Designing an antibody Fv against the OCT domain of Obg

This site on the OCT domain of the GTPase Obg from Pediococcus pentosaceus mixes hydrophobic side chains with acidic ones, so a binder has to cover greasy surface without stranding carboxylates away from water. All structures and binding effects here are computed rather than measured, and may be mistaken.

Target: YEFSSEKDFTIENIDDVWVIEGEKIEKLFKMTDTTHDESLLRFARQMRGMGIDDELRRLGARNGDSVQILDFVFEFVE

Starting Fv: VH: EVKLVESGGGLVQPGGSLTLSCATSGFTSSPIIDYWVRQTPEKRLEWVAYIMRHKSYKYYSDAVKGRFTISRDNAKNTLFLQMSRLKSEDTAVYYCARLDSKLKIYWGQGTSVTVSS VL: DVVMTQTPLSLPVSLGDQASISCRSSQSLEGLFGRSRLHWYLQKPGQSPKLLIYKVDQRASGVPDRFSGSGSGTDFTLKISRVEAEDLGVYFCSQTLVFNRATFGGGTKLEIK

Predicted complex (target, then binder):
């Protein structure tokens, strides 16, 4: 059995916003989207498990920076 | 100086159409989200629609979905709300608002829409 | 979506009284996204809503120190230590835990007895 190498995510800074894209992260967001009150905490834990926080820090993100995934916008906190 | 100025409100009959405009100027930080928010005669605030600057994702409240269209002309720094099949419950003061990349929200002054026979 | 419940809906006061307004959210506004994103707005008659307190307890520029905010989790309070005539209007709490999913409380009208 061979698993496909999937790009987990990419991060670009576009107009002072950290825009995150990727097939895996977008599927994850859609699964957690909006139907349950606790879904935001679960989504945040999964993003951290994928290394998104670490990559944002490596790229120079700081407290208060804006982050976008699809239509989801939140504040980055170190 | 940051400005958001709504226009295009007025009196319209049920079933009618109206287009609101919001002129934006003076922003030094990039926009992230542009919104239309309405305030009912009972003073309740309701998000109506929003459009994202990046990828132009759009959202509509259930109350207006299929009847209203949000759009933006970046060259003219103008946000629009096209309203059709208007109902009496659409009567409100309509505000445009903007979230900038510093995560600050700015509000316009509002334009009044009255749907009455 | 996060439901914001304000109490009371109407708060009659005499000038000089202390006033207290409660806001409760349907889920915790604390989390991995940082400090609670609970805000208070004042809307005076004929005006748009204006930011009063942001992130629970931070006064916006030009807001007098008789306004204070407190709370955590799901329970938040706005206090006015001595109500003045200019403080009359409708107060809204709002959450921006996720900015494109922001919601508002139903409003509290502060008015003279």
């Amino acid at each position: 059995y061979e698993f496909s190498s999937e790009k987990d995510f990419t991060i670009e800074n576009i107009d002072d916003v950290w825009v995150i894209e990727g097939e895996k992260i977008e599927k994850l967001f859609k699964m957690t989207d909006t139907t349950h009150d606790e879904s935001l905490l679960r989504f945040a834990r999964q993003m951290r498990g994928m290394g998104i926080d670490d990559e944002l820090r490596r790229l120079g993100a700081r407290n208060g920076d804006s982050v976008q995934i699809l239509d989801f916008v939140f504040e980055f906190v170190e | 100086e940051v400005k958001l100025v709504e226009s295009g409100g007025g009196l319209v009959q049920p079933g009618g159409s109206l287009t609101l405009s919001c002129a934006t100027s003076g922003f030094t930080s990039s926009p992230i989200i542009d919104y239309w928010v309405r305030q009912t005669p009972e003073k309740r605030l309701e998000w109506v629609a929003y459009i994202m600057r990046h990828k132009s994702y759009k959202y509509y409240s259930d109350a207006v979905k299929g009847r209203f269209t949000i759009s933006r002309d970046n060259a003219k720094n103008t946000l629009f709300l096209q309203m059709s099949r208007l109902k009496s419950e659409d009567t409100a003061v309509y505000y445009c608002a903007r979230l900038d990349s510093k995560l600050k929200i700015y509000w316009g002054q509002g334009t009044s829409v009255t749907v009455s026979s | 979506d996060v439901v914001m419940t304000q109490t009371p809906l109407s708060l009659p006061v005499s000038l000089g009284d202390q006033a207290s307004i409660s806001c409760r959210s349907s889920q915790s506004l604390e989390g991995l996204f940082g400090r609670s994103r609970l805000h208070w707005y004042l809307q005076k008659p004929g005006q748009s809503p204006k930011l009063l307190i942001y992130k629970v307890d931070q006064r916006a520029s030009g807001v007098p120190d008789r306004f204070s905010g407190s709370g955590s989790g799901t329970d938040f309070t706005l206090k006015i230590s001595r109500v003045e005539a200019e403080d009359l209007g409708v107060y809204f709490c709002s959450q921006t835990l996720v900015f494109n999913r922001a919601t508002f409380g139903g409003g509290t009208k502060l008015e003279i007895k």

HC and LC mark the binder's heavy and light chains, each numbered sequentially; residues without either label belong to the target.

The first candidate, LC Arg101Met, is predicted to bind about as well as the start and is not kept. This CDR-L3 arginine forms salt bridges with Asp33 and Asp71, whereas methionine finds no lasting partner. Those bridges seem dispensable, perhaps because pairing charges barely repays the cost of desolvating them.

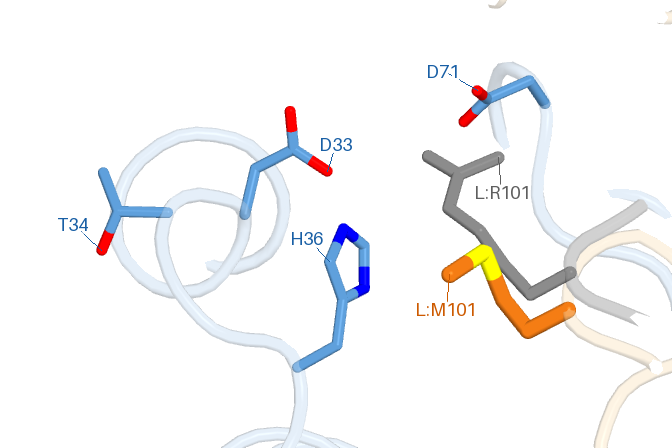
LC Arg101Met near Asp33 and Asp71, with the old side chain gray, the new one orange and target residues blue. Each close-up shows one of several predicted models, with close polar atoms joined by dashes; only those that persist from model to model count as bonds in the text.

HC Ser101Lys looks like a downgrade in silico. The CDR-H3 serine rests against Asp16 and hydrogen-bonds to Ser66 through its backbone. With lysine, the complex cannot be modelled reliably; a long side chain may not fit, despite the nearby acid.

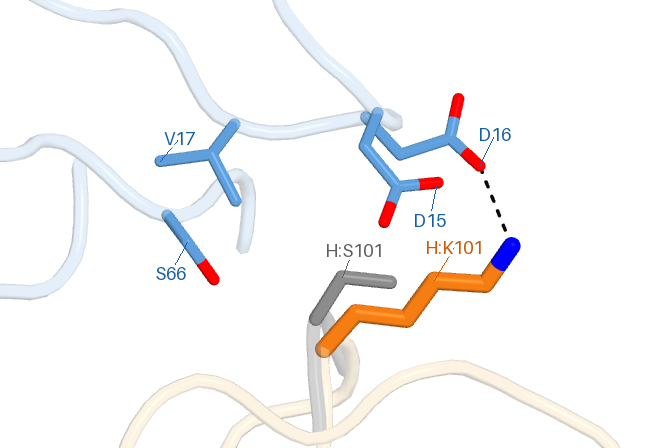
HC Ser101Lys with Asp16 and Ser66.

Introducing LC Asn100Leu sharply lowers predicted affinity. In CDR-L3, the asparagine hydrogen-bonds to the backbone of Asp71 and Val73. Leucine is similar in size but cannot make those bonds, which plausibly explains why no dependable binding mode emerges.

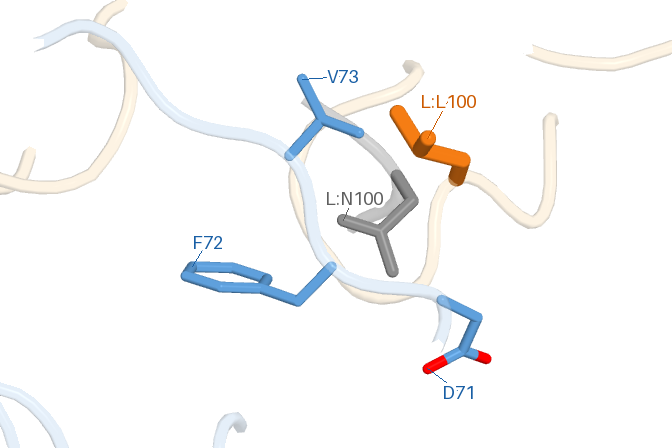
LC Asn100Leu with Asp71, Phe72 and Val73.

LC Arg101Pro is expected to perform worse than the best design so far, still the start. The salt bridges go, as with methionine, but now the binder also shifts, gaining some contacts while losing others to Val73, Asp71 and Ser66. Proline's constrained backbone is the likelier culprit.

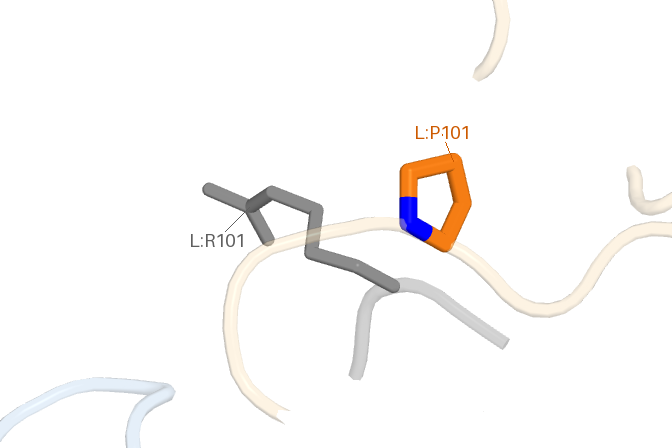
LC Arg101Pro, with the old binder laid onto the new pose.

For HC Leu103Arg/LC Phe33Lys/LC Arg101Asn, the modelled interface binds far worse. The original residues contact Ser66 and Glu75 (HC Leu103), Ala44, Phe72 and Phe74 (LC Phe33), and Asp33 and Asp71 (LC Arg101). The new placement is too uncertain to interpret. Replacing hydrophobic contacts with charges could be costly, but no swap can be singled out.

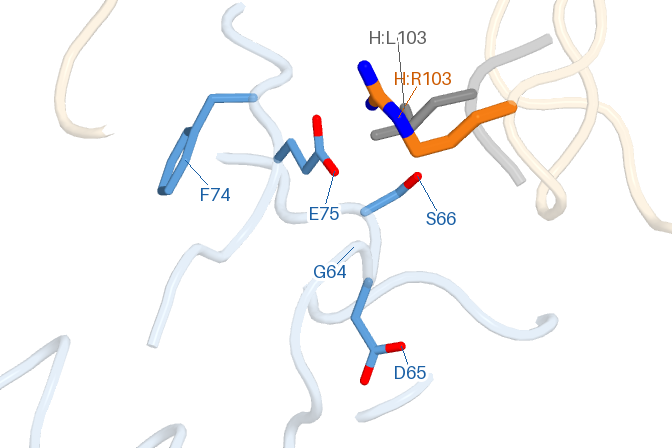
HC Leu103Arg with Ser66 and Glu75.

HC Tyr57Trp looks like a wash computationally, so tyrosine stays. Either ring at this CDR-H2 position lies against Leu70 and Asp71, and the larger one reaches nothing new.

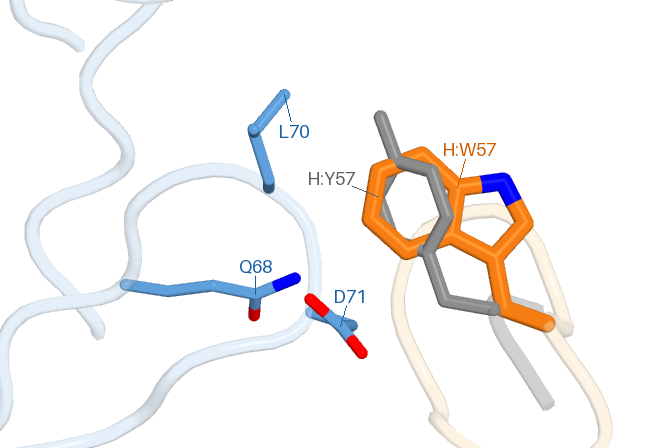
HC Tyr57Trp with Leu70 and Asp71.

Introducing HC His54Ile raises predicted affinity, and the swap is carried forward. Isoleucine preserves this CDR-H2 residue's contacts with Ile14 and Val19 and its backbone hydrogen bond to Gln68, while adding Val17. A branched hydrocarbon probably suits this aliphatic patch better than a polar imidazole. Next door, HC Arg53 gains a salt bridge to Asp15.

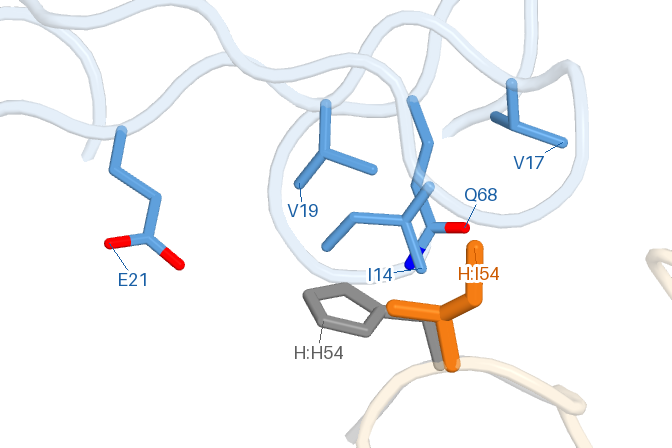
HC His54Ile with Ile14, Val17, Val19 and Gln68.

HC Tyr57Phe/LC Phe99Asn is predicted to outperform the best design so far and replaces it. HC Phe57 still covers Leu70 and Asp71. In CDR-L3, LC Asn99 trades the ring's contacts with Val73 and Phe74, and a backbone bond to Val73, for a hydrogen bond to Thr34. The binder shifts too, bringing HC Ile54 against Gln68 and LC Arg35 to Glu75, so the credit cannot be divided.

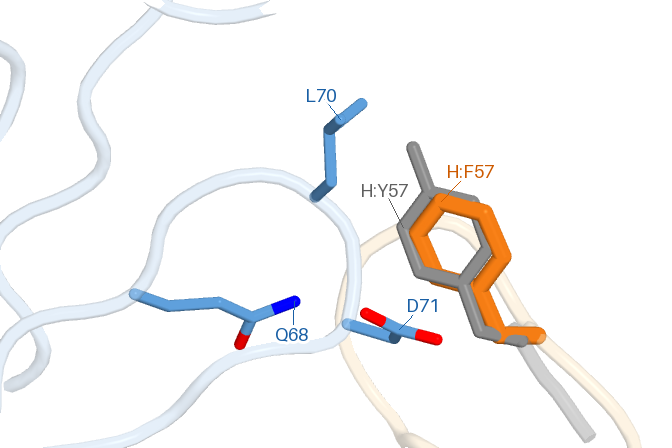
HC Tyr57Phe with Leu70 and Asp71.

With LC Phe33Asn, the modelled interface binds better, and this swap is also kept. The CDR-L1 ring sits among Ala44, Met47, Phe72 and Phe74; asparagine instead hydrogen-bonds to the Glu75 backbone and touches Val77. LC Leu32 picks up Phe72 and Phe74, and LC Ser28 bonds to Asp37. The loop apparently gains polar anchors while a neighbor takes over part of the hydrophobic job.

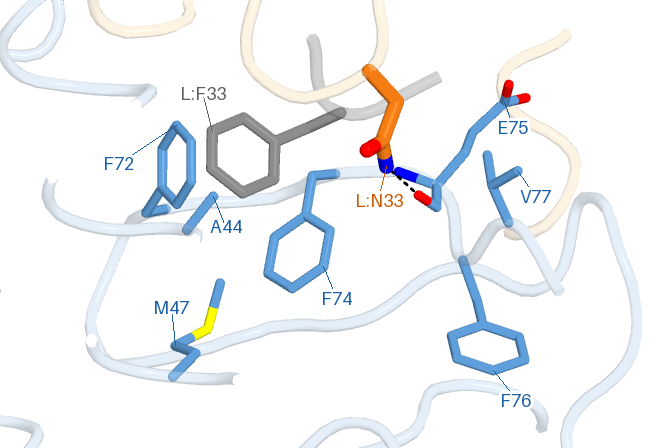
LC Phe33Asn with Ala44, Met47, Phe74, Glu75 and Val77.

HC Arg53Tyr/LC Ser28Val/LC Asn100Ile comes out as a large downgrade in silico. Tyrosine gives up the Asp15 salt bridge, valine touches Asp37 without hydrogen-bonding, and isoleucine loses the bond to the Asp71 backbone. Any could contribute, though the last echoes LC Asn100Leu.

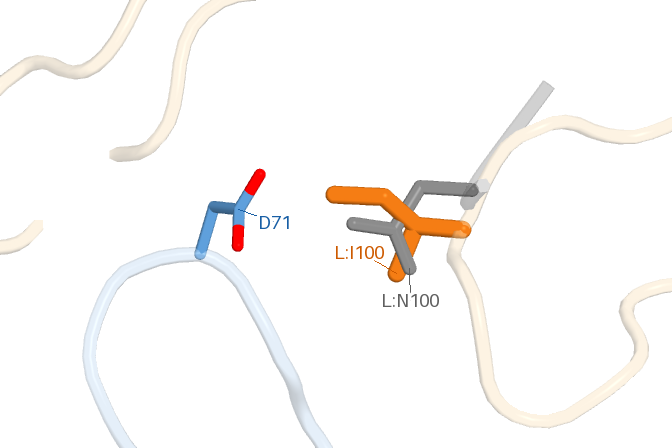
LC Asn100Ile with Asp71.

Introducing HC Ser101Pro/HC Leu103Ile lowers predicted affinity. Proline retains the Asp16 and Ser66 interactions and adds Val17, while isoleucine only grazes Glu75, which leucine lies against. Looser packing or a stiffer CDR-H3 could be responsible; the contacts don't settle it.

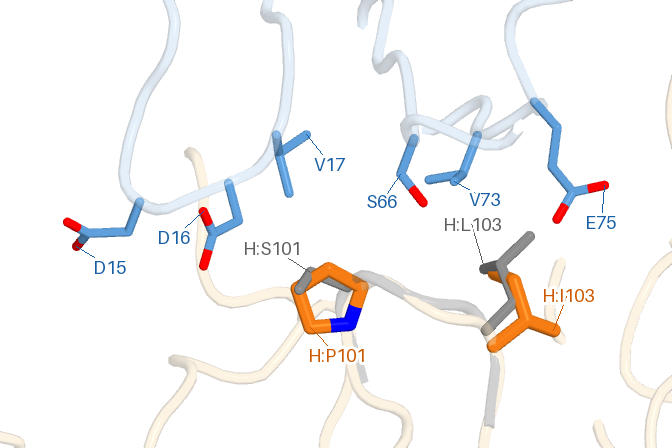
HC Ser101Pro/HC Leu103Ile with Asp16, Val17, Ser66 and Glu75.

HC Phe57Asp/HC Leu103His is expected to perform far worse than the best design so far. Histidine keeps Glu75 and adds a hydrogen bond to Ser66, but aspartate abandons Leu70 and Asp71, and HC Ile54 loses Gln68. Putting a carboxylate near Asp71 in place of a ring is a plausible cause, though not an isolated one.

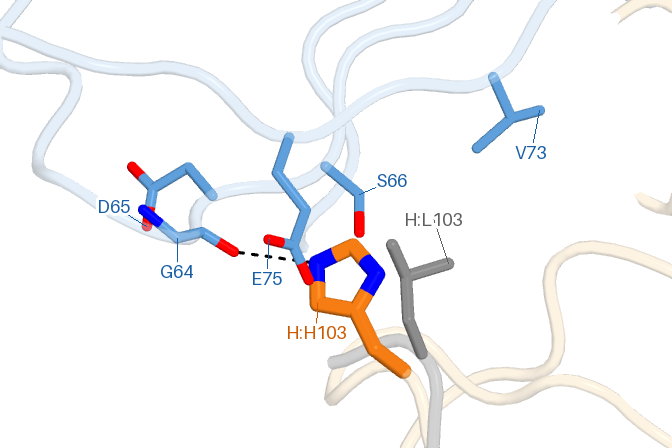
HC Leu103His with Ser66 and Glu75.

For HC Phe57Tyr/LC Leu32Ala/LC Arg37Lys, computed binding is far weaker. Tyrosine keeps the ring's contacts, and lysine, like arginine, only brushes Val73. Alanine touches Leu41 but surrenders Leu40, Ala44, Phe72 and Phe74, and LC Asn33 loses its backbone partner. That suggests a loosened CDR-L1, without excluding the other swaps.

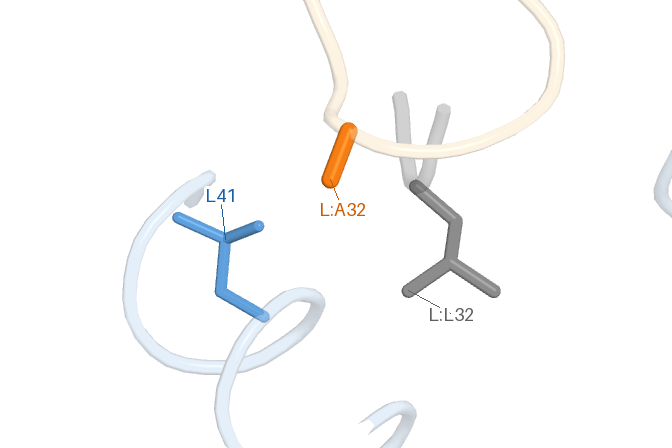
LC Leu32Ala with Leu41, the old binder laid onto the new pose.

HC Ile32Leu/HC Leu103Phe/LC Asp57Ser looks like an upgrade in silico and is carried forward. In CDR-H1, HC Leu32 holds Val17 and Val73 and adds Ser66. HC Phe103 extends beyond Glu75 to Ser66 and Phe74. LC 57, in CDR-L2, makes no lasting contact either way. Fuller coverage of the target's strands may help, as may shedding a negative charge when facing an acidic target.

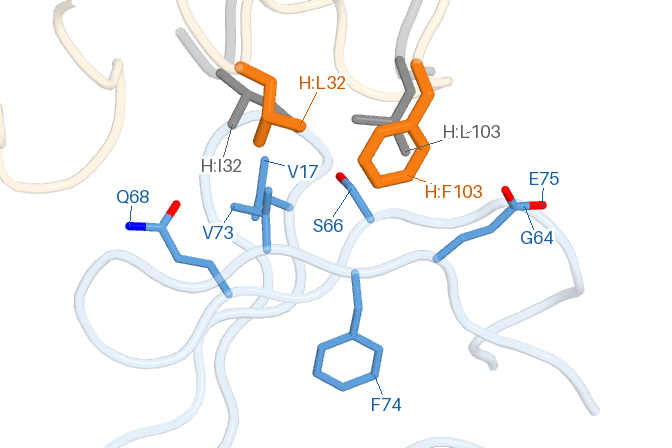
HC Ile32Leu/HC Leu103Phe with Val17, Ser66, Val73, Phe74 and Glu75.

Introducing LC Glu30Ser/LC Leu32Pro leaves predicted affinity about unchanged, and neither swap is kept. LC 30 only skims Asp37 before and after. Proline drops Leu40, Ala44 and Met47 but keeps Phe74 and gains Phe72. Contact with those rings may suffice, or removing an acid near Asp37 may offset a loss.

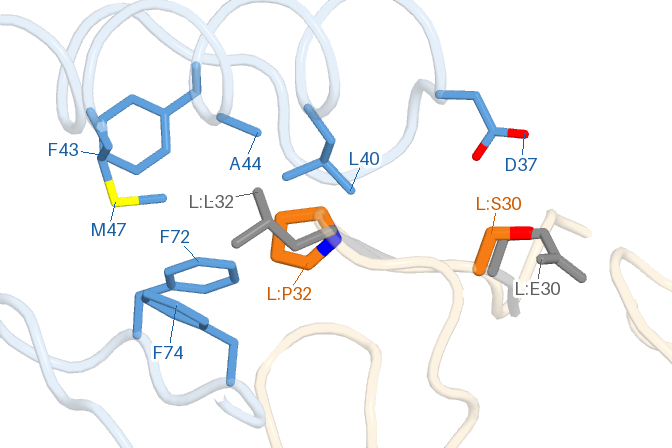
LC Glu30Ser/LC Leu32Pro with Asp37, Leu40, Phe72 and Phe74.

HC Phe57Leu/LC Lys55Tyr is predicted to fall far behind the best design so far. Leucine touches Asp71 but misses Leu70, while tyrosine reduces CDR-L2's salt bridge with Glu75 to a hydrogen bond. HC Met52 and HC Ile54 also lose interactions with Gln68. Either swap could be at fault.

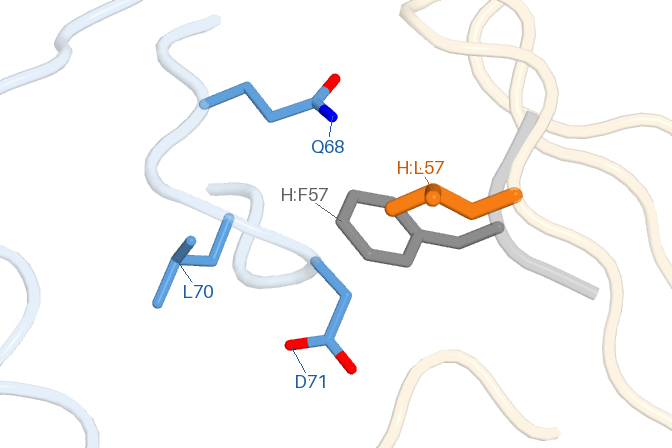
HC Phe57Leu with Gln68, Leu70 and Asp71.

The best design overall carries HC Ile32Leu/His54Ile/Tyr57Phe/Leu103Phe and LC Phe33Asn/Asp57Ser/Phe99Asn. It is predicted to bind far better than the start, with a confidently modelled interface.

Final Fv: VH: EVKLVESGGGLVQPGGSLTLSCATSGFTSSPLIDYWVRQTPEKRLEWVAYIMRIKSFKYYSDAVKGRFTISRDNAKNTLFLQMSRLKSEDTAVYYCARLDSKFKIYWGQGTSVTVSS VL: DVVMTQTPLSLPVSLGDQASISCRSSQSLEGLNGRSRLHWYLQKPGQSPKLLIYKVSQRASGVPDRFSGSGSGTDFTLKISRVEAEDLGVYFCSQTLVNNRATFGGGTKLEIK

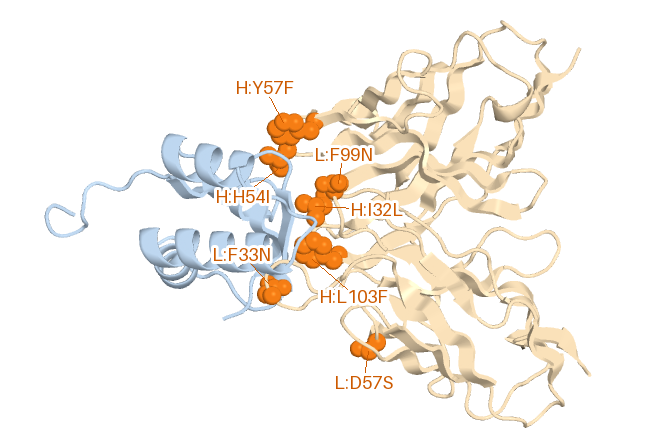
The final complex, with the target pale blue, the binder pale orange and side chains that differ from the start as orange spheres.

The predictions favor an aliphatic side chain at HC 54 over Ile14, Val17 and Val19, and asparagines at LC 33 and LC 100 to bond with the backbone of Glu75 and Asp71. These preferences rest on single swaps. Combined swaps more tentatively support an aromatic ring at HC 57 against Leu70, leucine at HC 32, phenylalanine at HC 103, asparagine at LC 99 facing Thr34, and enough nonpolar bulk at LC 32 to reach Phe74.

Around those contacts, the favored design pairs HC Arg53 with Asp15, HC Lys55 with Glu21, HC Lys102 with Asp65, and LC Arg35 and LC Lys55 with Glu75, though none of these is tested alone. Positive charge is not automatically rewarded, since LC Arg101 appears replaceable by methionine. The predictions argue against lysine at HC 101, proline at LC 101, hydrophobic replacements for LC Asn100 and, less certainly, alanine at LC 32 or losing the ring at HC 57.